# An antibody Fv against a type II secretory pathway component

The target is a type II secretory pathway component from the Stutzerimonas stutzeri subgroup, possibly a single domain of the full protein.

Target sequence: MTAAVERQAPATLHLQAIFRGAQSARAVLNGQSLRVGDTLADARVLAINTNSVLIERDGQQQTLRLVAPIITPSQVRP

Starting Fv: VH: QVQLVQSGAEVKKPGASVKVSCKASGYTYTRFFIGWFRQAPGQGLEWIGDIFFWLGITNYNEIFKGKATMTADTSTNTAYMELSSLRSEDTAVYYCSREENNSDFNYWGQGTLVTVSS VL: DIQMTQRPDSLSASVGDRVTMSCKSSQSLYDKHENQNYVTWYQQKPGQPPKLLIYWGDKLASGVPDRFSGSGSGTDFTFTISSLQPEDIATYYCQNGYSTDPTFGQGTKVEIK

Co-folded model of the target and the binder:
């Protein structure tokens, strides 16, 4: 059978957090923690910058920006 | 001042499981990762994985997938790492570490010796 | 995985000597977008956990004496102690923080003559 099933567009990637610690940089995309070189939904993380993440998907580079920063300065809890 | 206190040394037989704890004290309510590492006698360090403490998001070294399970209990400020199906080559000191965003702070627990012998 | 190879395995030096050691990665750790190398250097004394000294290739961690430094780029990194002190007896490790799975060099043991 040569008929292809039409697929939905790849899932939209939401950059939720950036962590740039002394040991490494990490990004939280769609609830998953990724380092440079990790993949999610056919996107590969190329760089984790102070306020953005560079990914590659289908041979195209895209810059993701924080949309709901989880890592903003926290408050002291009562 | 943040301190990480790990559970005490364990002696286990091959095939058993062990659960190492890592309790944070001295500071509350920051978002951080807890990393887990091991160091066999006379050897270097090996990364097992890490956990985003607040949300429980985990990342494992591929060679530890299915062997290590990391969890976090926010009510007690304690992270856990469980190793299953222990073998003699799992004998090592196991460390937890804590890393915070936009900080050069890097805190380490004192280490937990796990000895696997028959 | 990115392999981290340290040289030498051990060295002996006198108090006051300049000490250098190298770390070579199997692929580049340079992030051109941040102009940073994801290399971390640790000190570990027997029976103690590692202590972070240098991060991002050349940044000195808070509270670490400035006799410690890191340099290099891409795949070739150097750690230097400008004037060796008795308390610097330890094993030193480099760590790759670039790839999916952080990896460590095998360590360089520093002893006082």
């Amino acid at each position: 059978m040569t008929a292809a099933v039409e697929r939905q567009a790849p899932a939209t990637l939401h950059l939720q957090a950036i962590f740039r610690g002394a040991q490494s940089a990490r990004a939280v995309l769609n609830g998953q923690s990724l380092r440079v070189g990790d993949t999610l939904a056919d996107a590969r993380v190329l760089a984790i910058n102070t306020n953005s993440v560079l990914i590659e998907r289908d041979g195209q580079q895209q810059t993701l920006r924080l949309v709901a920063p989880i890592i903003t300065p926290s408050q002291v809890r009562p | 001042q943040v301190q990480l206190v790990q559970s005490g040394a364990e002696v286990k037989k091959p095939g058993a499981s062990v659960k190492v704890s890592c309790k944070a004290s001295g500071y509350t309510y920051t978002r951080f990762f807890i990393g887990w590492f091991r160091q066999a006698p006379g050897q270097g360090l090996e990364w097992i994985g890490d956990i985003f403490f607040w949300l429980g998001i985990t990342n494992y070294n591929e060679i530890f997938k299915g062997k290590a399970t990391m969890t976090a209990d926010t009510s007690t400020n304690t992270a856990y790492m469980e190793l299953s199906s222990l073998r003699s080559e799992d004998t090592a000191v196991y460390y937890c570490s804590r890393e915070e965003n936009n900080s050069d702070f890097n805190y380490w627990g004192q280490g937990t010796l796990v000895t696997v012998s028959s | 995985d990115i392999q981290m190879t340290q040289r030498p395995d051990s060295l002996s030096a006198s108090v006051g000597d300049r000490v250098t050691m190298s770390c070579k990665s199997s692929q580049s750790l340079y992030d051109k977008h941040e102009n940073q190398n994801y290399v971390t250097w640790y000190q570990q004394k027997p029976g103690q956990p590692p202590k972070l000294l240098i991060y991002w290739g050349d940044k000195l961690a808070s509270g670490v004496p400035d006799r410690f430094s890191g340099s290099g780029s891409g795949t070739d990194f150097t750690f230097t102690i400008s004037s060796l002190q008795p308390e610097d007896i330890a094993t030193y490790y480099c760590q790759n923080g670039y790839s999916t799975d952080p990896t460590f060099g095998q360590g360089t043991k520093v002893e006082i003559k």

The site centres on the target's G21–S24 loop and the flanking strands, which carry F19, R20 and R26. Around these lie target R35, A47, L54 and the I70–R77 stretch. Numbering is sequential along each chain and follows no antibody scheme.

All structures and binding outcomes here are computed, not measured. Each trial mutates the incumbent, the best design so far, and is compared with it.

## Trial 1: heavy-chain F52Y and S103V, light-chain Y38D

Heavy-chain F52Y and S103V with light-chain Y38D are expected to weaken the complex. In the incumbent, light-chain Y38 rests against target A25, heavy-chain S103 grazes target R20–A22, and heavy-chain F52 has no stable partner. The variant cannot be placed reliably. Exchanging a ring for a charge beside alanine may be costly, but the mutations are not separated.

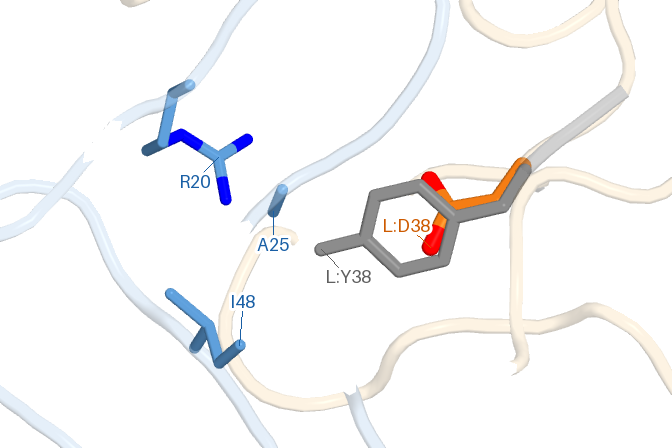
Light-chain Y38D, laid onto the earlier pose near target R20, A25 and I48, with the old side chain gray, the new one orange and the target's residues blue. Here and below, any dashes link polar atoms that lie close in one sampled model; the text counts only contacts that most of the models share.

## Trial 2: heavy-chain W54G, light-chain E34L and Y98K

With heavy-chain W54G and light-chain E34L and Y98K, the incumbent is predicted to remain the better binder. Light-chain E34 lies against target R20 and N49, light-chain Y98 covers target V36, and heavy-chain W54 makes no lasting contact. No dependable pose emerges. Plausibly, leucine suits those polar neighbours poorly, and lysine is a poor cover for valine.

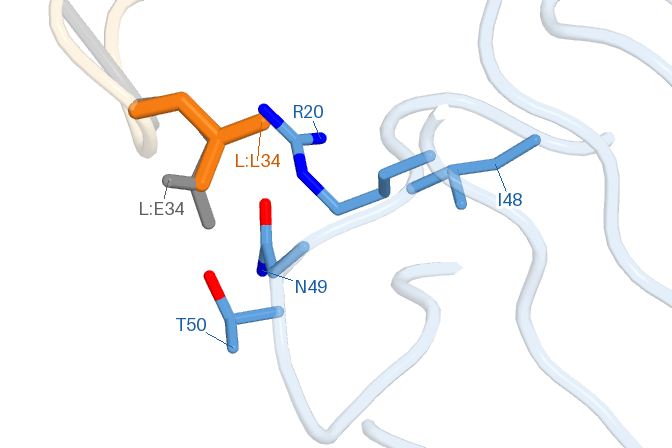
Light-chain E34L, laid onto the earlier pose near target R20, I48, N49 and T50.

## Trial 3: light-chain H33Y

For light-chain H33Y, modelled binding improves. Tyrosine meets target A47 and L54 just as histidine does, although light-chain T100 loses its hydrogen bond to target D38. The larger ring probably covers this hydrophobic patch better. As the only mutation, H33Y earns the credit and enters the incumbent.

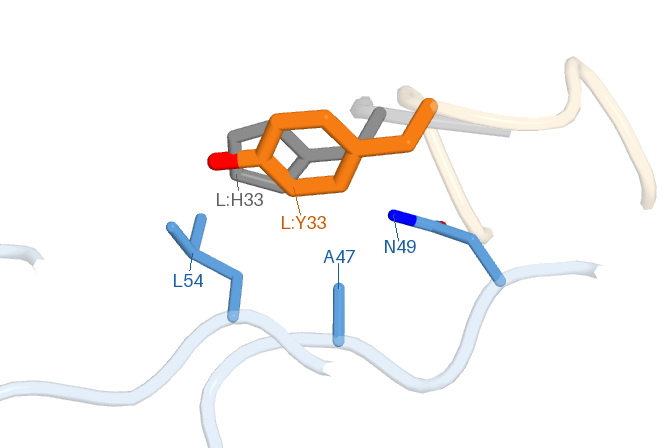
Light-chain H33Y with target A47, N49 and L54.

## Trial 4: heavy-chain D50Q and E99Y, light-chain Y33M

Relative to the incumbent, the variant with heavy-chain D50Q and E99Y and light-chain Y33M is predicted to bind far worse. Heavy-chain D50 forms a salt bridge with target R26, while heavy-chain E99 hydrogen-bonds to the backbone of target A22, Q23 and S24. Both carboxylates go, as does the light-chain ring against target A47 and L54. The variant's pose is uncertain, and any of these losses could matter.

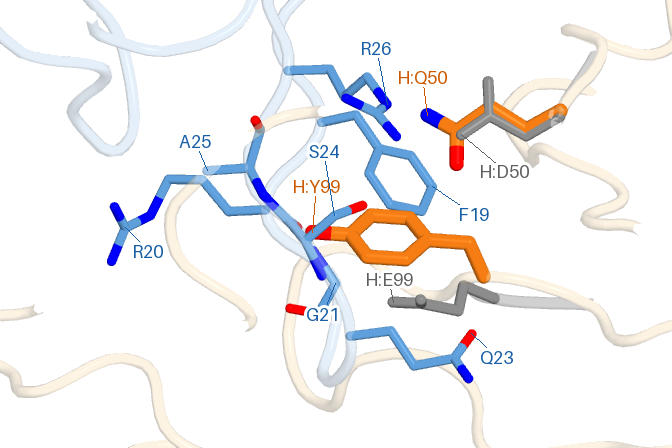
Heavy-chain E99Y and D50Q, laid onto the earlier pose near target F19, Q23, S24 and R26.

## Trial 5: heavy-chain D50Y, light-chain D31S and T100S

In silico, heavy-chain D50Y with light-chain D31S and T100S looks like a large downgrade. Light-chain D31 and T100 only skim target I48 and R35, respectively, whereas heavy-chain D50 pairs with target R26. Without a trustworthy pose, the lost charge pair is only the likeliest explanation.

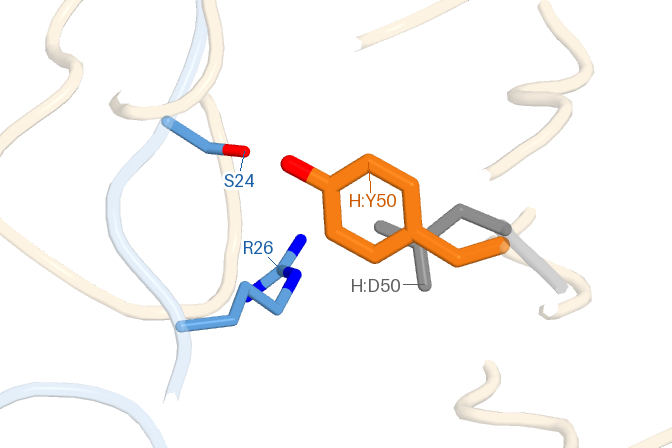
Heavy-chain D50Y, laid onto the earlier pose near target S24 and R26.

## Trial 6: heavy-chain D104E

The prediction for heavy-chain D104E is sharply reduced binding. The aspartate only brushes target A22, yet lengthening it by a methylene leaves no reliable pose. The contacts do not explain this; perhaps the aspartate helps shape CDR-H3.

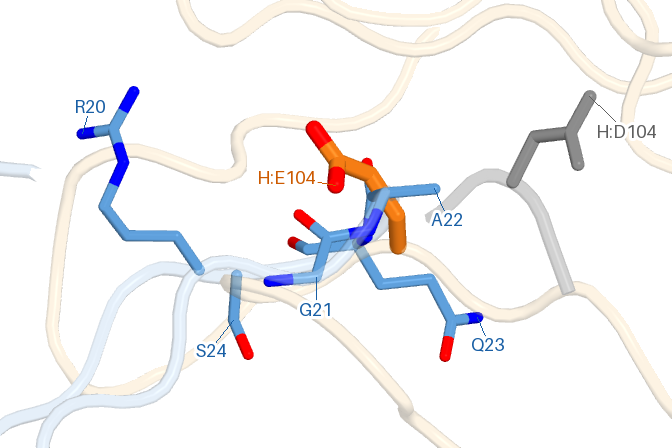
Heavy-chain D104E beside target R20–S24.

## Trial 7: heavy-chain F33Y, I57L and E99G

Heavy-chain F33Y, I57L and E99G are expected to weaken the complex greatly. Heavy-chain F33 sits against target F19 and R26, and heavy-chain I57 against target V28 and G31–S33. The variant has no convincing placement. Glycine at 99 cannot supply the side-chain hydrogen bonds to the target loop, though the other mutations may also contribute.

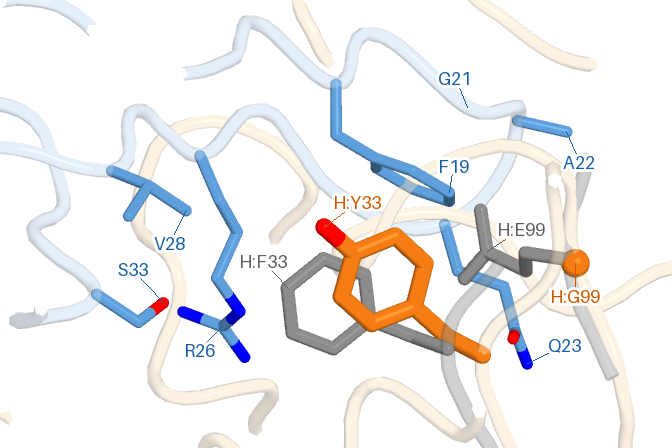
Heavy-chain F33Y and E99G, laid onto the earlier pose near target F19, A22, Q23, R26 and S33.

## Trial 8: heavy-chain F33Y and I57L, light-chain Y33A

With heavy-chain F33Y and I57L plus light-chain Y33A, the incumbent is predicted to stay far ahead. Heavy-chain E99 is retained, yet the pose is again unresolved. Alanine removes the ring covering target A47 and L54. The heavy-chain pair, shared with trial 7, is also suspect: an added hydroxyl or shifted branch could spoil a close fit.

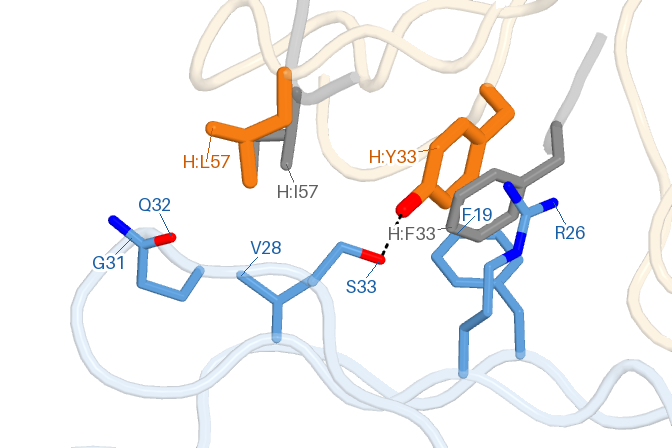
Heavy-chain F33Y and I57L with target F19, R26, V28 and G31–S33.

## Trial 9: heavy-chain E100D and F105T, light-chain P102T

For heavy-chain E100D and F105T with light-chain P102T, computed binding improves. Light-chain T102 hydrogen-bonds to target R35, where the incumbent's proline has no steady contact, and light-chain T100 now leans on target D38. Heavy-chain position 105 gives up packing against target R77 for a light touch on A22, while position 100 stays marginal. The new hydroxyl is a plausible contributor, and all three mutations carry forward.

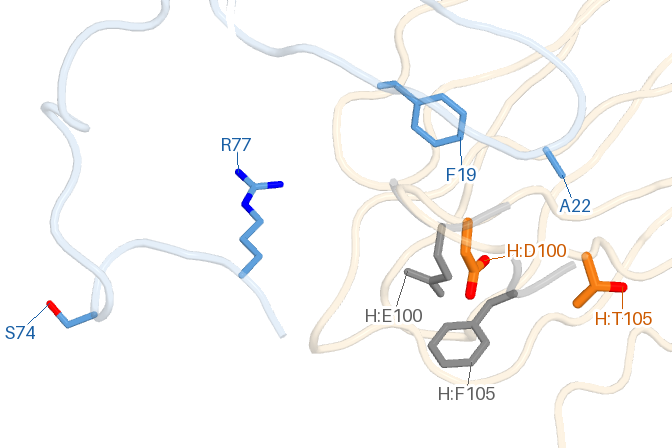
Heavy-chain E100D and F105T with target F19, A22, S74 and R77.

## Trial 10: heavy-chain F32Y, E99D and N102D

Relative to the incumbent, the variant with heavy-chain F32Y, E99D and N102D is predicted to bind better. D99 keeps the hydrogen bonds to the target's A22–S24 backbone, while losing glutamate's salt bridge to R26 and its bond to the S24 side chain. Heavy-chain D102 keeps a backbone pairing with target R20, and heavy-chain Y32 still just grazes target F19.

Elsewhere, heavy-chain Y27 and W54 reach target R77 and P73, and light-chain Y33 reaches target L46, but light-chain E34 and Q36 release target R20. These mixed changes identify no clear cause. All three mutations join the incumbent.

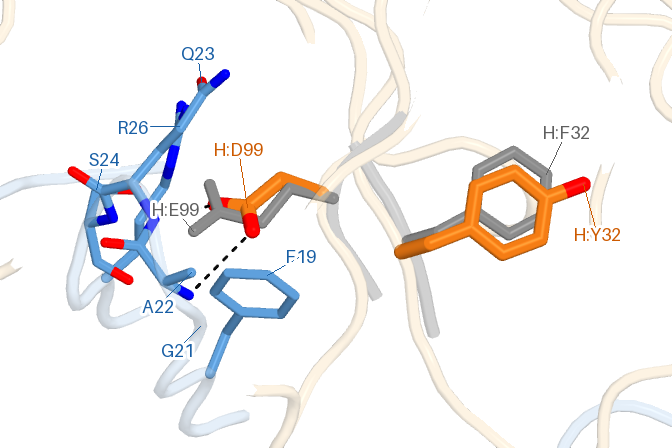
Heavy-chain E99D and F32Y with target F19, G21–S24 and R26.

## Trial 11: heavy-chain Y29L and D50R, light-chain T40I

In the model, heavy-chain Y29L and D50R with light-chain T40I look like a severe downgrade. Heavy-chain D50 now bridges target R26 and R35, so an arginine there would face like charges. The mutations also remove the tyrosine that contacts target Q75 and R77, and a threonine near target A22 and Q23. Repulsion is a reasonable inference, but no reliable pose confirms it.

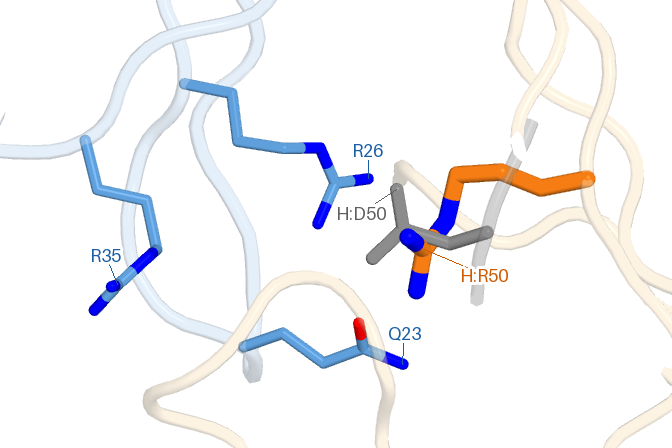
Heavy-chain D50R with target Q23, R26 and R35.

## Trial 12: heavy-chain D50G and T105N

The predicted call for heavy-chain D50G and T105N is much weaker binding. Glycine loses the salt bridges to target R26 and R35, while N105 brushes target A22 as threonine does. Heavy-chain F52 gains contact with target F19, R26 and S33, but heavy-chain R31, F33 and W54 lose contacts. Glutamine, tyrosine, arginine and glycine at position 50 all appear in much poorer variants. This suggests that the negative charge matters, although none is tested alone.

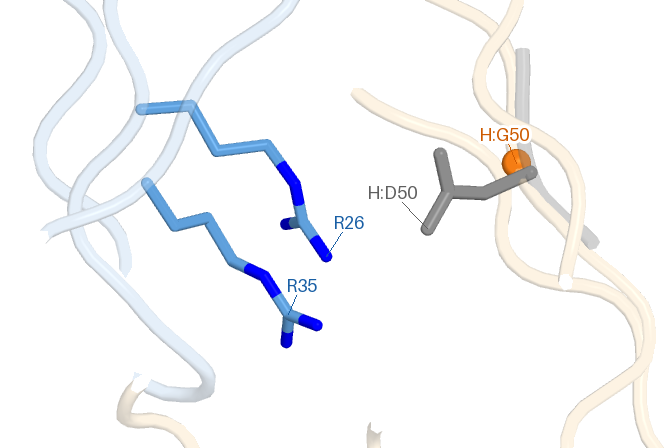
Heavy-chain D50G with target R26 and R35.

## Trial 13: heavy-chain R31N and N106D

Heavy-chain R31N and N106D are expected to strengthen the complex. N31 preserves arginine's hydrogen bond to the target I18 backbone. D106 hydrogen-bonds to target Q23, which the incumbent's asparagine hardly reaches, and heavy-chain S97 bonds to Q23 too. Some contacts lapse, including heavy-chain W54 with target P73. A firmer hold on Q23 and less positive charge near an arginine-rich site may both help. The pair is carried forward.

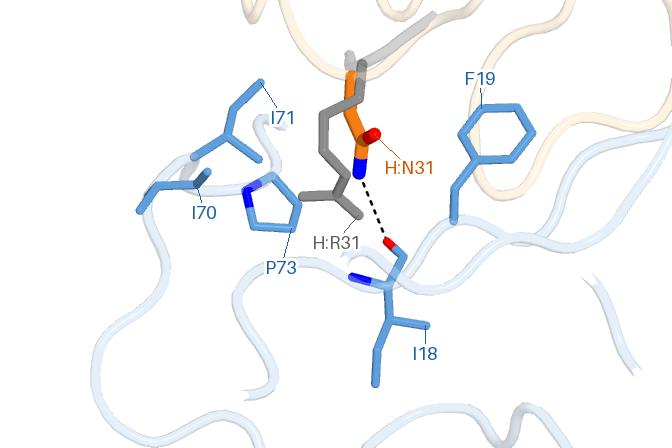
Heavy-chain R31N with target I18, F19, I70, I71 and P73.

## Trial 14: heavy-chain I57V and D99E

With heavy-chain I57V and D99E, the incumbent is predicted to be much the better binder. Valine trades target V28 for G31, keeping Q32 and S33. Glutamate loses the hydrogen bond to the target S24 backbone, and heavy-chain S97 lets go of target Q23. Glutamate reaches that backbone in earlier designs, so its extra length may be awkward only in the remodelled CDR-H3.

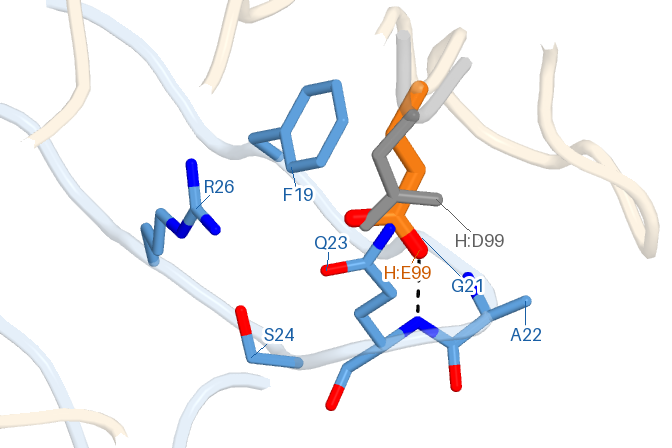
Heavy-chain D99E with target F19, G21–S24 and R26.

## Trial 15: heavy-chain D99E, light-chain Y38V

For heavy-chain D99E with light-chain Y38V, modelled binding deteriorates greatly. Glutamate regains a salt bridge to target R26, but the same bonds to target S24 and Q23 disappear. Light-chain V38 loses tyrosine's contact with target A25, and light-chain T40 releases the target A22 backbone. The shared losses implicate D99E without isolating it, and a new salt bridge evidently need not mean a better design.

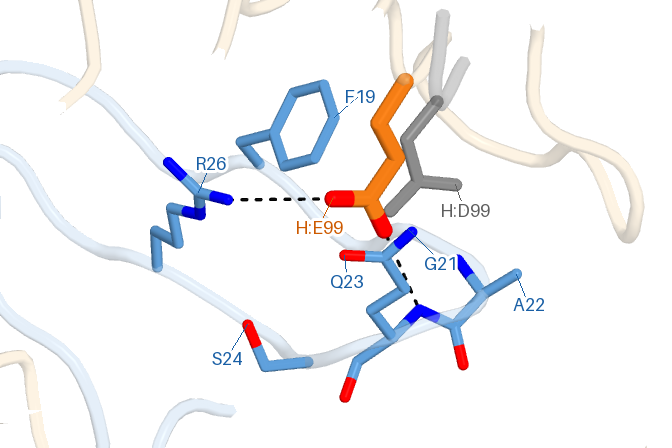
Heavy-chain D99E with target F19, G21–S24 and R26.

## Trial 16: heavy-chain L55F, S97F and D102N

The variant with heavy-chain L55F, S97F and D102N is expected to bind far worse than the incumbent. F55 keeps contact with target I70 and I71, and N102 keeps the backbone pairing with target R20. F97, however, presses against target Q23 where serine offers a hydrogen bond, and light-chain T40 and Q95 lose their bonds to the target A22 and Q23 backbone. Crowding of this polar loop is a likely explanation.

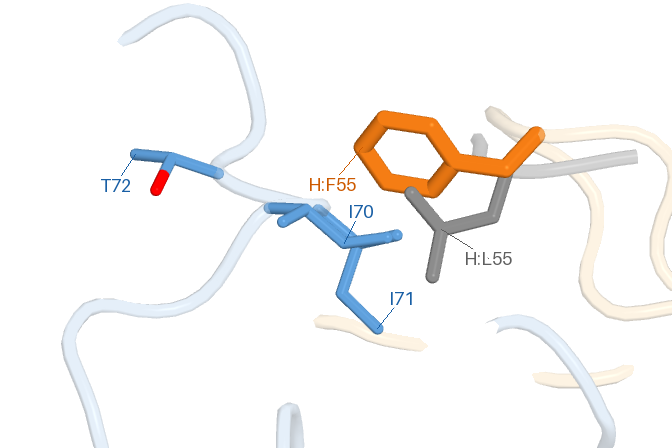
Heavy-chain L55F with target I70, I71 and T72.

## Trial 17: heavy-chain W54L and I57V, light-chain S99G

Computationally, heavy-chain W54L and I57V with light-chain S99G look like a wash, so the incumbent stays. Heavy-chain position 54 still only skims target I71, and V57 again exchanges target V28 for G31. Light-chain G99 makes backbone hydrogen bonds with target R35 and V36, which serine only grazes, perhaps offsetting bonds lost by light-chain T40 and Q95. I57V is tolerated here, which points further toward D99E as the trouble in trial 14.

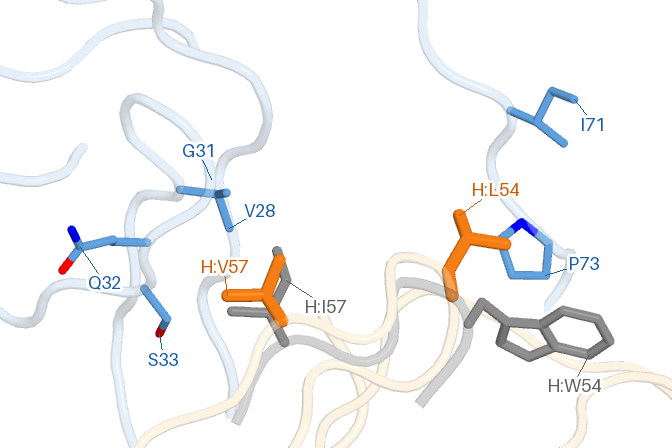
Heavy-chain I57V and W54L with target V28, G31–S33, I71 and P73.

## The overall best design

The best design comes from trial 13. It carries heavy-chain R31N, F32Y, E99D, E100D, N102D, F105T and N106D, with light-chain H33Y and P102T. It is predicted to bind far better than the starting Fv, with moderate confidence in the modelled interface.

Final Fv: VH: QVQLVQSGAEVKKPGASVKVSCKASGYTYTNYFIGWFRQAPGQGLEWIGDIFFWLGITNYNEIFKGKATMTADTSTNTAYMELSSLRSEDTAVYYCSRDDNDSDTDYWGQGTLVTVSS VL: DIQMTQRPDSLSASVGDRVTMSCKSSQSLYDKYENQNYVTWYQQKPGQPPKLLIYWGDKLASGVPDRFSGSGSGTDFTFTISSLQPEDIATYYCQNGYSTDTTFGQGTKVEIK

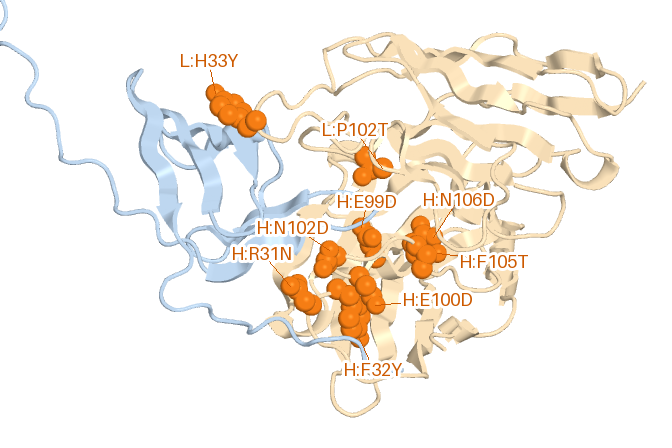
The final complex, with the target pale blue, the binder pale orange and side chains that differ from the start as orange spheres.

## What this target wants from a binder

The predictions favor small polar side chains around the target's G21–S24 loop. Heavy-chain D99 holds its backbone, assisted by light-chain T40 and Q95, while heavy-chain S97 and D106 and light-chain Y42 hydrogen-bond to target Q23.

They also favor acidic or polar partners for the target's arginines: heavy-chain D50 for R26 and R35, light-chain T102 for R35, and light-chain E34 and Q36 for R20. Rings suit the surrounding nonpolar surfaces, with heavy-chain F33 on target F19, light-chain Y38 on target A25 and light-chain Y33 on target A47 and L54. Heavy-chain F52, L55 and I57 cover the target surface formed by V28, I70 and I71.

The predictions argue against removing the charge at heavy-chain 50, lengthening heavy-chain D104 or the final design's D99, adding bulk at heavy-chain 97, and losing the rings at light-chain 33 or 38. Of these warnings, only D104E rests on a single mutation; the others are inferred from combinations.